Edits to a minibinder against the ATP synthase CF1 epsilon subunit

The binder covered a largely hydrophobic strand surface on the epsilon subunit of chloroplast ATP synthase, together with neighbouring loops and part of a helix. It was a 68-residue minibinder that met this surface mainly through two helices. All structures and binding effects described here were computed, and none was measured.

Target sequence: MTLNIRVIAPDKTVWSASSEEVILPSSTGQLGILQGHIPLLTALDIGVMRVRVKKSWKPIVLFGGFAEIEKDRVTILVNAAEETHEINAEECQKNLEESIDALSRVISNKEKIEATQNIRKARARLQALASIS

Starting binder sequence: NNLSPEEEAAMIEESVDTLVNIRRIKKRVGLSKKRSDKILKMAFEQEDQAFLMTDKQKEIVLKKFAQN

Computed backbone of the complex, before any changes:
């Protein structure tokens, strides 16, 4: 018995598979979904989704979105998503350092929000890369 | 919130784009109205909380979303 997982962006279906387990970066924490999970609609943080593939986990970076679970279907609506082959580690580390430096300065609420989101995105990318190395 | 006019315009645009993106997904993959409406409500509430929108700003976002 398996879950049917779809990761859907406005312009395309980013990824689709059957799997026995998925771990989602829910706004309230990591959320594990197995076959038979109760119906649920939840917001997703910027973070790493992990899909069970045989005996290991495939990471997919999500840049915000929503997950709907119903009848062993996991429908993930995202603004954007990235697989690890799309990530440049050196650029990501540089962006992280720049965004952290920006928060150490006197900055507007808009700039604070942007820097915080960029830190979360960079950390999620780096976390995904670390999990496959 | 105490956003400058430029910051306010950007926030409104980002919030409207978020809602429009869900509408595009609904049309492309055929989500039911019930499912998409639940997701839209959650998405709007998330944007409101992220920016601490005023009631006037919320009205502007919803009006622009309805027009697009």
């Amino acid at each position: 018995m398996t879950l049917n997982i779809r990761v859907i962006a406005p312009d395309k279906t980013v990824w689709s598979a059957s799997s026995e387990e998925v771990i989602l970066p829910s706004s309230t924490g990591q959320l594990g979904i197995l076959q038979g999970h109760i119906p649920l609609l939840t917001a997703l943080d910027i973070g790493v989704m992990r899909v069970r593939v045989k005996k290991s986990w495939k990471p997919i970076v999500l840049f915000g979105g929503f997950a709907e679970i119903e009848k062993d279907r996991v429908t993930i609506l995202v603004n954007a998503a990235e697989e690890t082959h799309e990530i440049n580690a050196e650029e990501c580390q540089k962006n992280l350092e720049e965004s952290i430096d920006a928060l150490s300065r006197v900055i507007s609420n808009k700039e604070k929000i942007e820097a915080t989101q960029n830190i979360r995105k960079a950390r999620a990318r780096l976390q995904a890369l670390a999990s496959i190395s | 919130n105490n956003l400058s006019p430029e910051e306010e315009a950007a926030m409104i645009e980002e919030s409207v784009d978020t809602l429009v993106n869900i509408r595009r997904i609904k049309k492309r993959v055929g989500l039911s109205k019930k499912r998409s409406d639940k997701i839209l409500k959650m998405a709007f509430e998330q944007e409101d909380q992220a920016f601490l929108m005023t009631d006037k700003q919320k009205e502007i976002v919803l009006k622009k979303f309805a027009q697009n």

At the start, the binder's first helix lay across target Ile8, Ala9, Pro10 and Leu77, with its near end reaching Ser108 and Lys110. The second helix covered target Leu41, Phe66 and Glu68 and extended to Ile113. Each round edited the baseline, meaning the best design up to that point.

In the first round, isoleucine in place of Arg35 was predicted to benefit binding. The arginine, on the second helix, had formed a salt bridge with target Glu68 and a hydrogen bond to Thr75, whereas isoleucine simply rested against Glu68. The binder shifted, giving up some strand contacts and gaining others with target Lys112, Ile113 and Thr116. This repositioning may have outweighed the lost polar bonds. The variant became the baseline.

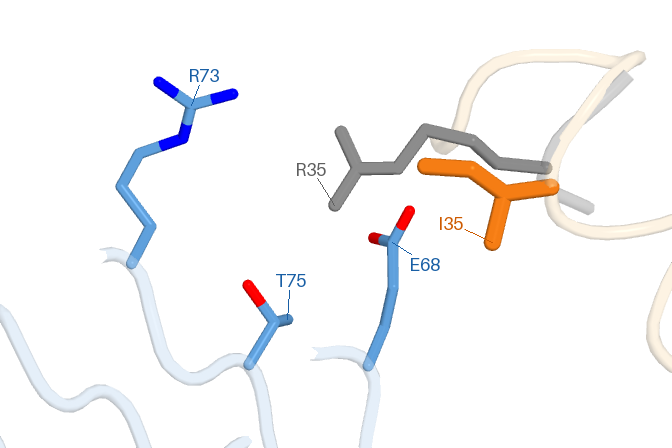
Isoleucine in place of Arg35 near target Glu68, Arg73 and Thr75, with the old side chain gray, the new one orange and target residues blue. Here and below, any dashes link polar atoms that lie close in one sampled model; a bond that most other predictions lack is treated as absent in the text.

With phenylalanine in place of Leu3, modelled binding was weaker than the baseline's. Neither side chain at this loop position touched the target consistently. The first helix lost contacts with target Thr116 and Gln117, suggesting an indirect effect, and the edit was dropped.

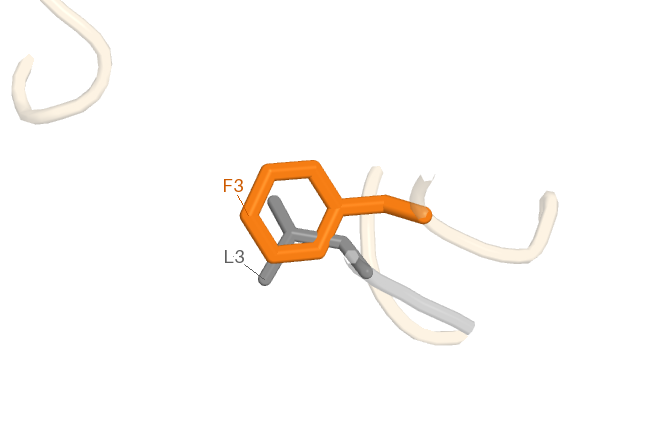
Phenylalanine in place of Leu3, with the old binder laid onto the new pose and no target residue close enough to draw.

Tyrosine in place of Ile22 was expected to impair engagement severely. The isoleucine had sat on the first helix against target Phe66 and Leu77, and the variant could not be placed reliably on the target. The larger ring may have lacked room in these surroundings. Ile22 stayed in the baseline.

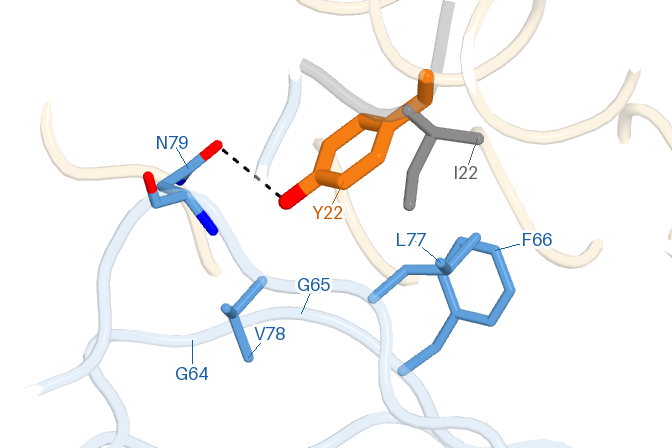
Tyrosine in place of Ile22, beside target Phe66, Leu77 and Asn79.

With tyrosine in place of Phe51, the binder was predicted to hold the target less firmly. In the baseline, this second-helix phenylalanine lay against target Ala43 and Phe66, but tyrosine made no lasting contact. Its hydroxyl was perhaps a poor match for those nonpolar neighbours, and phenylalanine was retained.

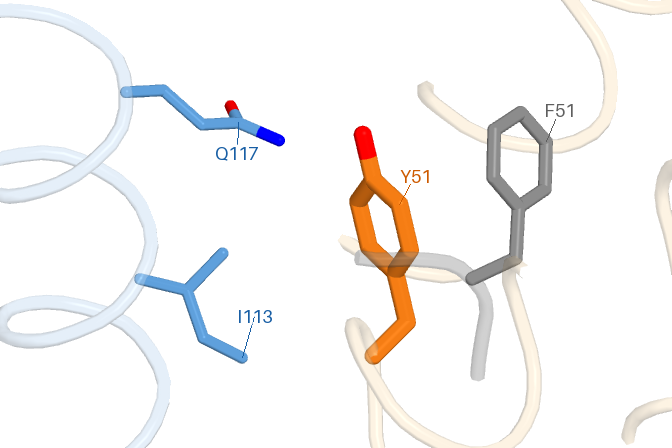
Tyrosine in place of Phe51, with the old binder laid onto the new pose, near target Ile113 and Gln117.

The next round combined aspartate in place of Thr18, tyrosine in place of Ile22 and threonine in place of Lys26, with a large predicted benefit. Asp18 kept the threonine's hydrogen bond to target Asn79 but no longer touched Gly65 or Phe66. Tyr22 lay against target Phe66 and Leu77, and Thr26 grazed Leu77, where lysine had made no regular contact. The binder shifted again, trading contacts with target Lys112, Ile113 and Thr116 for a hydrogen bond from its Glu7 to Ser108 and a salt bridge from its Glu14 to Lys110.

Since tyrosine alone had fared badly, one or both accompanying edits presumably helped accommodate it, though no single edit could be credited. All three entered the baseline.

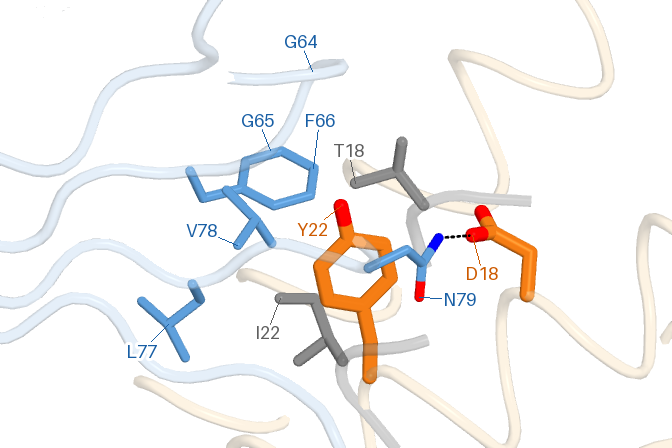
Tyrosine in place of Ile22 and aspartate in place of Thr18, beside target Gly65, Phe66, Leu77 and Asn79.

For methionine in place of Leu31, computed binding was far weaker than the baseline's. This loop leucine had only brushed target Glu68 and Leu77, while methionine pressed against both and against Thr75. The added contact did not explain the decline, and the edit was discarded.

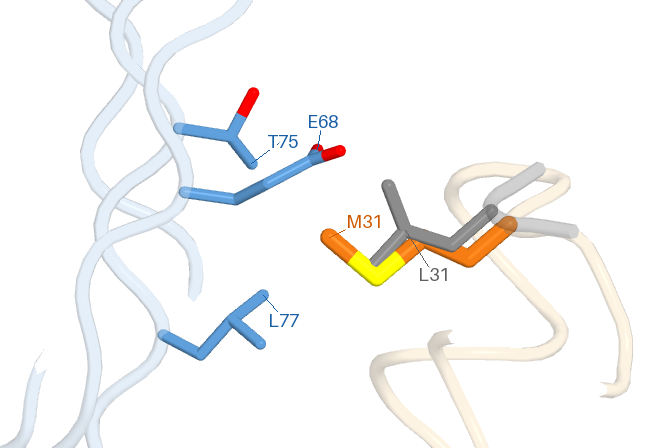
Methionine in place of Leu31, near target Glu68, Thr75 and Leu77.

Leucine in place of Ala50 was expected to enhance engagement. The alanine, on the second helix, had scarcely reached target Ile113. Leucine settled against Ile113 and Gln117, and the binder's adjacent Phe51 gained contact with Lys110. The longer nonpolar side chain probably filled a gap beside the target helix, and it was carried forward.

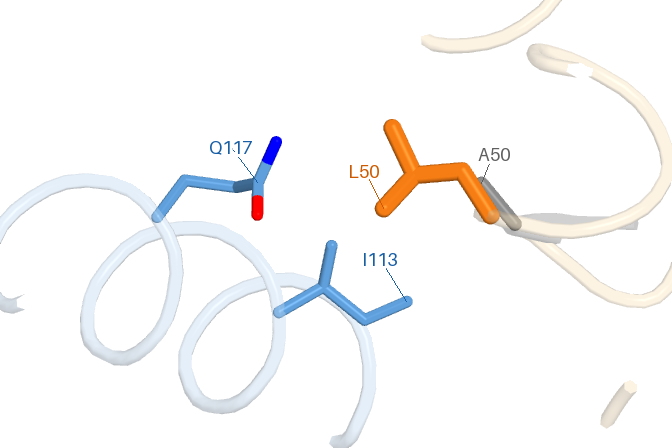
Leucine in place of Ala50, beside target Ile113 and Gln117.

With phenylalanine in place of Tyr22, the modelled hold on the target was much less firm. Tyrosine had covered target Phe66 and Leu77, and removing only its hydroxyl left no dependable binding position. The hydroxyl seemed to matter in this setting, although the baseline contacts did not show why. Tyr22 remained.

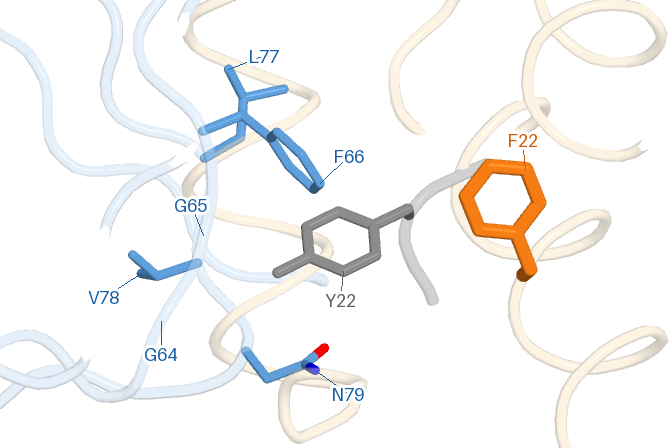
Phenylalanine in place of Tyr22, laid onto the earlier design's pose, near target Phe66, Leu77 and Asn79.

Together, arginine in place of Ile35, tryptophan in place of Ile39 and threonine in place of Leu50 were predicted to be very harmful. Ile35 had lightly touched target Leu41 and Glu68, Ile39 had nestled among Leu41, Phe66 and Leu77, and Leu50 had met the target helix. The variant had no well-defined placement. Crowding by tryptophan was plausible, but the other edits also undid earlier changes, so the cause was unresolved. None was kept.

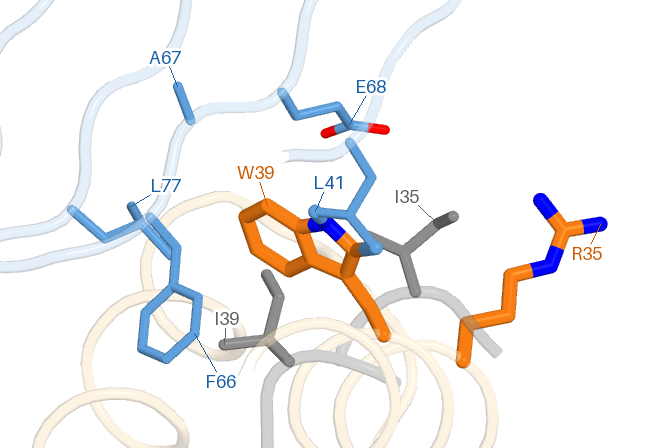
Tryptophan in place of Ile39 and arginine in place of Ile35, near target Leu41, Phe66, Glu68 and Leu77.

The variant with leucine in place of Asn21 had much weaker predicted binding than the baseline. Both first-helix side chains touched target Pro10. The binder's Tyr22 gained contact with Asn79, but its Ile39 lost Leu77 and its Phe51 lost Lys110. Leucine may have unsettled the seating of the second helix, and it was rejected.

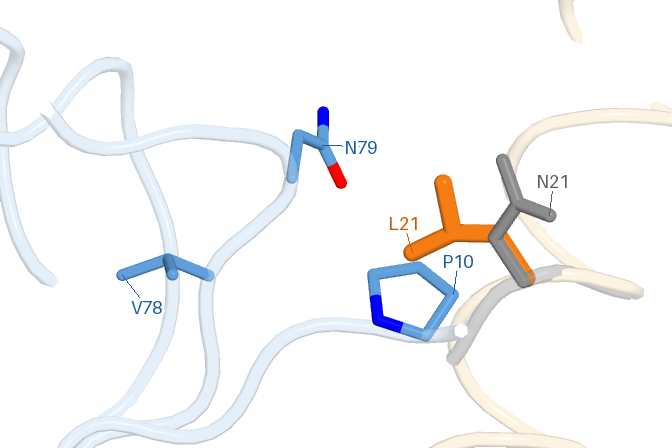
Leucine in place of Asn21, near target Pro10, Val78 and Asn79.

Isoleucine in place of Glu7 was expected to impair engagement greatly. It still touched target Lys110 but could not make the glutamate's hydrogen bond to Ser108. The binder's Glu14 also lost its salt bridge, and Leu50 parted from target Gln117. Despite a new hydrogen bond from binder Arg28 to the Ala9 backbone, the result suggested that a polar anchor was needed at position 7. Glutamate stayed.

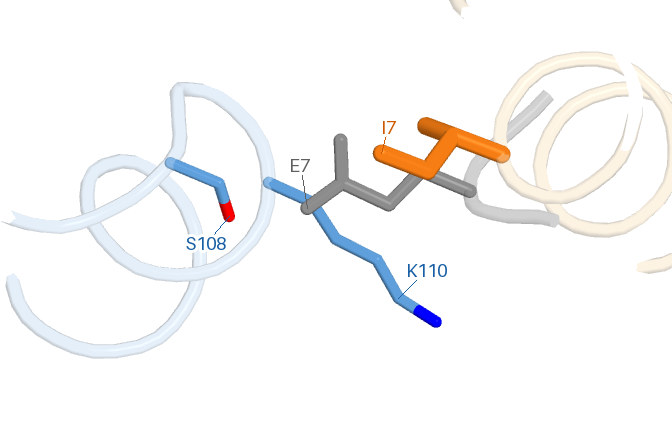
Isoleucine in place of Glu7, beside target Ser108 and Lys110.

With leucine in place of Glu14, phenylalanine in place of Met42 and histidine in place of Ala43, the binder was predicted to hold far less firmly. Glu14 had paired with target Lys110, though near the like-charged Glu114. Met42 had spanned target Leu41, Thr42, Ala43 and Phe66, and the binder's own Ala43 had abutted Phe66. No reliable complex emerged. The lost charge pair or the bulkier rings could have been responsible, and the set was dropped.

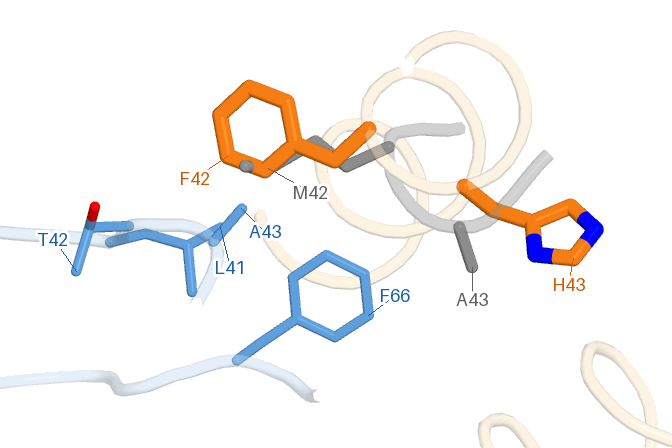
Phenylalanine in place of Met42 and histidine in place of Ala43, near target Leu41, Thr42, Ala43 and Phe66.

Lysine in place of Asn21, lysine in place of Arg28 and asparagine in place of Val29 were jointly very harmful to computed binding. Lys21 still met target Pro10, but Lys28 lacked the arginine's contact with Lys12, and Asn29 kept Ile8 while losing Thr75. The hydrogen bond to target Asn79 passed from Asp18 to Tyr22, and the second helix lost contacts with Leu77 and Gln117. The edits could not be judged separately, and the baseline stood.

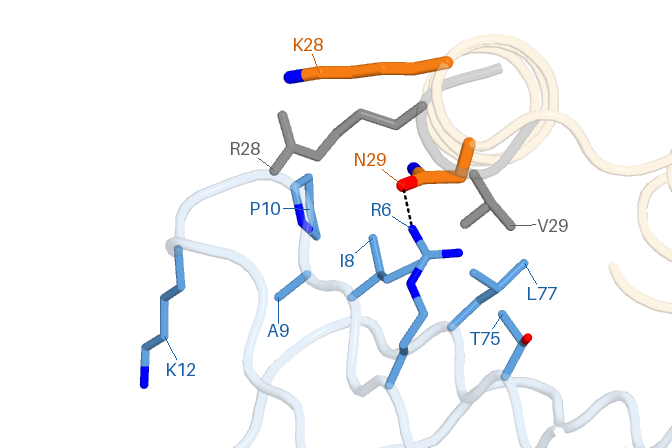
Asparagine in place of Val29 and lysine in place of Arg28, near target Ile8, Lys12 and Thr75.

With valine in place of Arg24, predicted binding was on par with the baseline's. A salt bridge to target Asp11 gave way to nonpolar contact with Pro10. The two interactions were perhaps of similar value at this target loop. With no clear gain, arginine was retained.

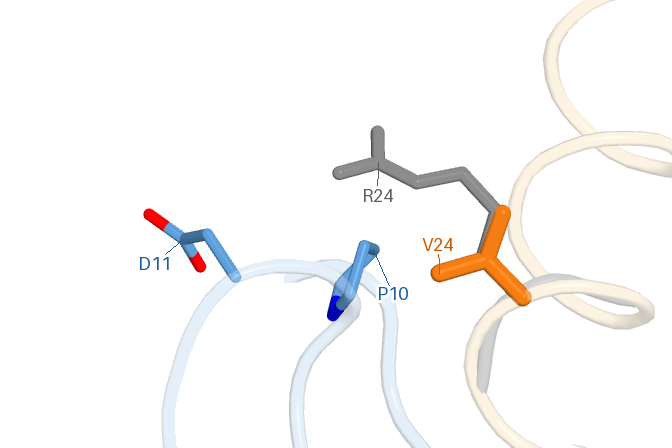
Valine in place of Arg24, beside target Pro10 and Asp11.

Arginine in place of Tyr22 was expected to impair engagement sharply. The ring's contact with target Phe66 and Leu77 gave way to an uncertain placement of the whole binder. A flexible, charged side chain probably suited this hydrophobic patch poorly, and it was not adopted.

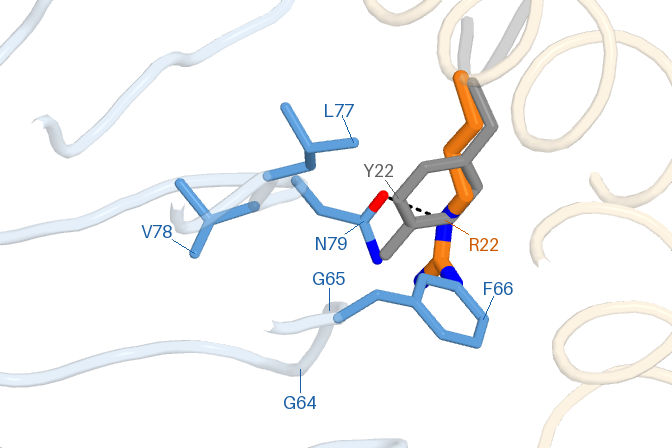
Arginine in place of Tyr22, near target Phe66, Leu77 and Asn79.

With tryptophan in place of Asn21, the binder held the target less firmly in the model. The ring reached beyond target Pro10 to Ile8, Ala9, Leu77 and Val78, but Asp18 lost its hydrogen bond to Asn79 and Glu14 its salt bridge to Lys110. As with leucine, a larger side chain here appeared to disturb contacts elsewhere. Asparagine was kept.

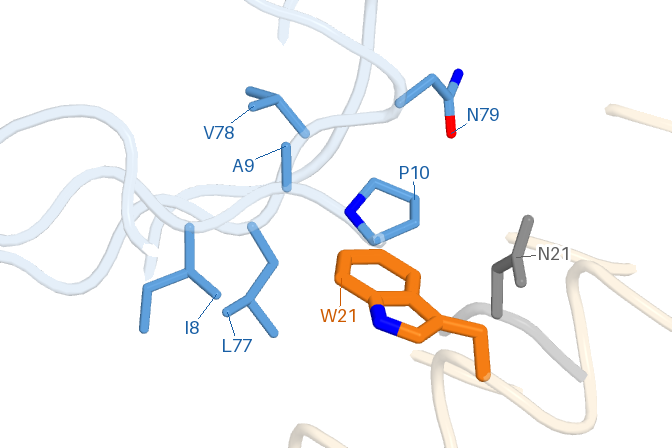
Tryptophan in place of Asn21, near target Ile8, Ala9, Pro10, Leu77 and Val78.

The best design overall was the baseline from the seventh round, carrying Asp18, Tyr22, Thr26, Ile35 and Leu50. It was predicted to bind far better than the starting design, with a confidently modelled interface.

Final binder sequence: NNLSPEEEAAMIEESVDDLVNYRRITKRVGLSKKISDKILKMAFEQEDQLFLMTDKQKEIVLKKFAQN

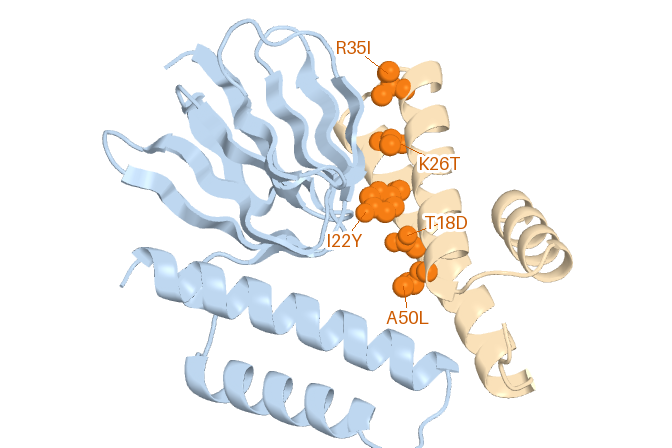
The final complex, with the target pale blue, the binder pale orange and side chains that differ from the start as orange spheres.

The predictions favored a binder that covered target Leu41, Phe66 and Leu77 with nonpolar side chains such as Ile39 and Met42, while Ile25 and Val29 lay over Ile8. Tyrosine suited position 22 when accompanied by Asp18 and Thr26, and isoleucine was preferred to arginine at 35. The target helix around Ile113 was best met by leucine at 50 and phenylalanine at 51. Polar anchors bordered these patches: binder Glu7 to target Ser108, Glu14 to Lys110 and Asp18 to Asn79, with only Glu7 tested alone. Position 24 accepted either arginine or valine.

The predictions argued against larger replacements for Asn21, phenylalanine or arginine for Tyr22, isoleucine at 7, tyrosine at 51, and phenylalanine at 3 or methionine at 31 in the loops. Bulky rings at 39, 42 and 43 were suspect, though tried only in combinations. Added contact was favored beside the target helix at position 50, but not where it cost the existing polar anchors.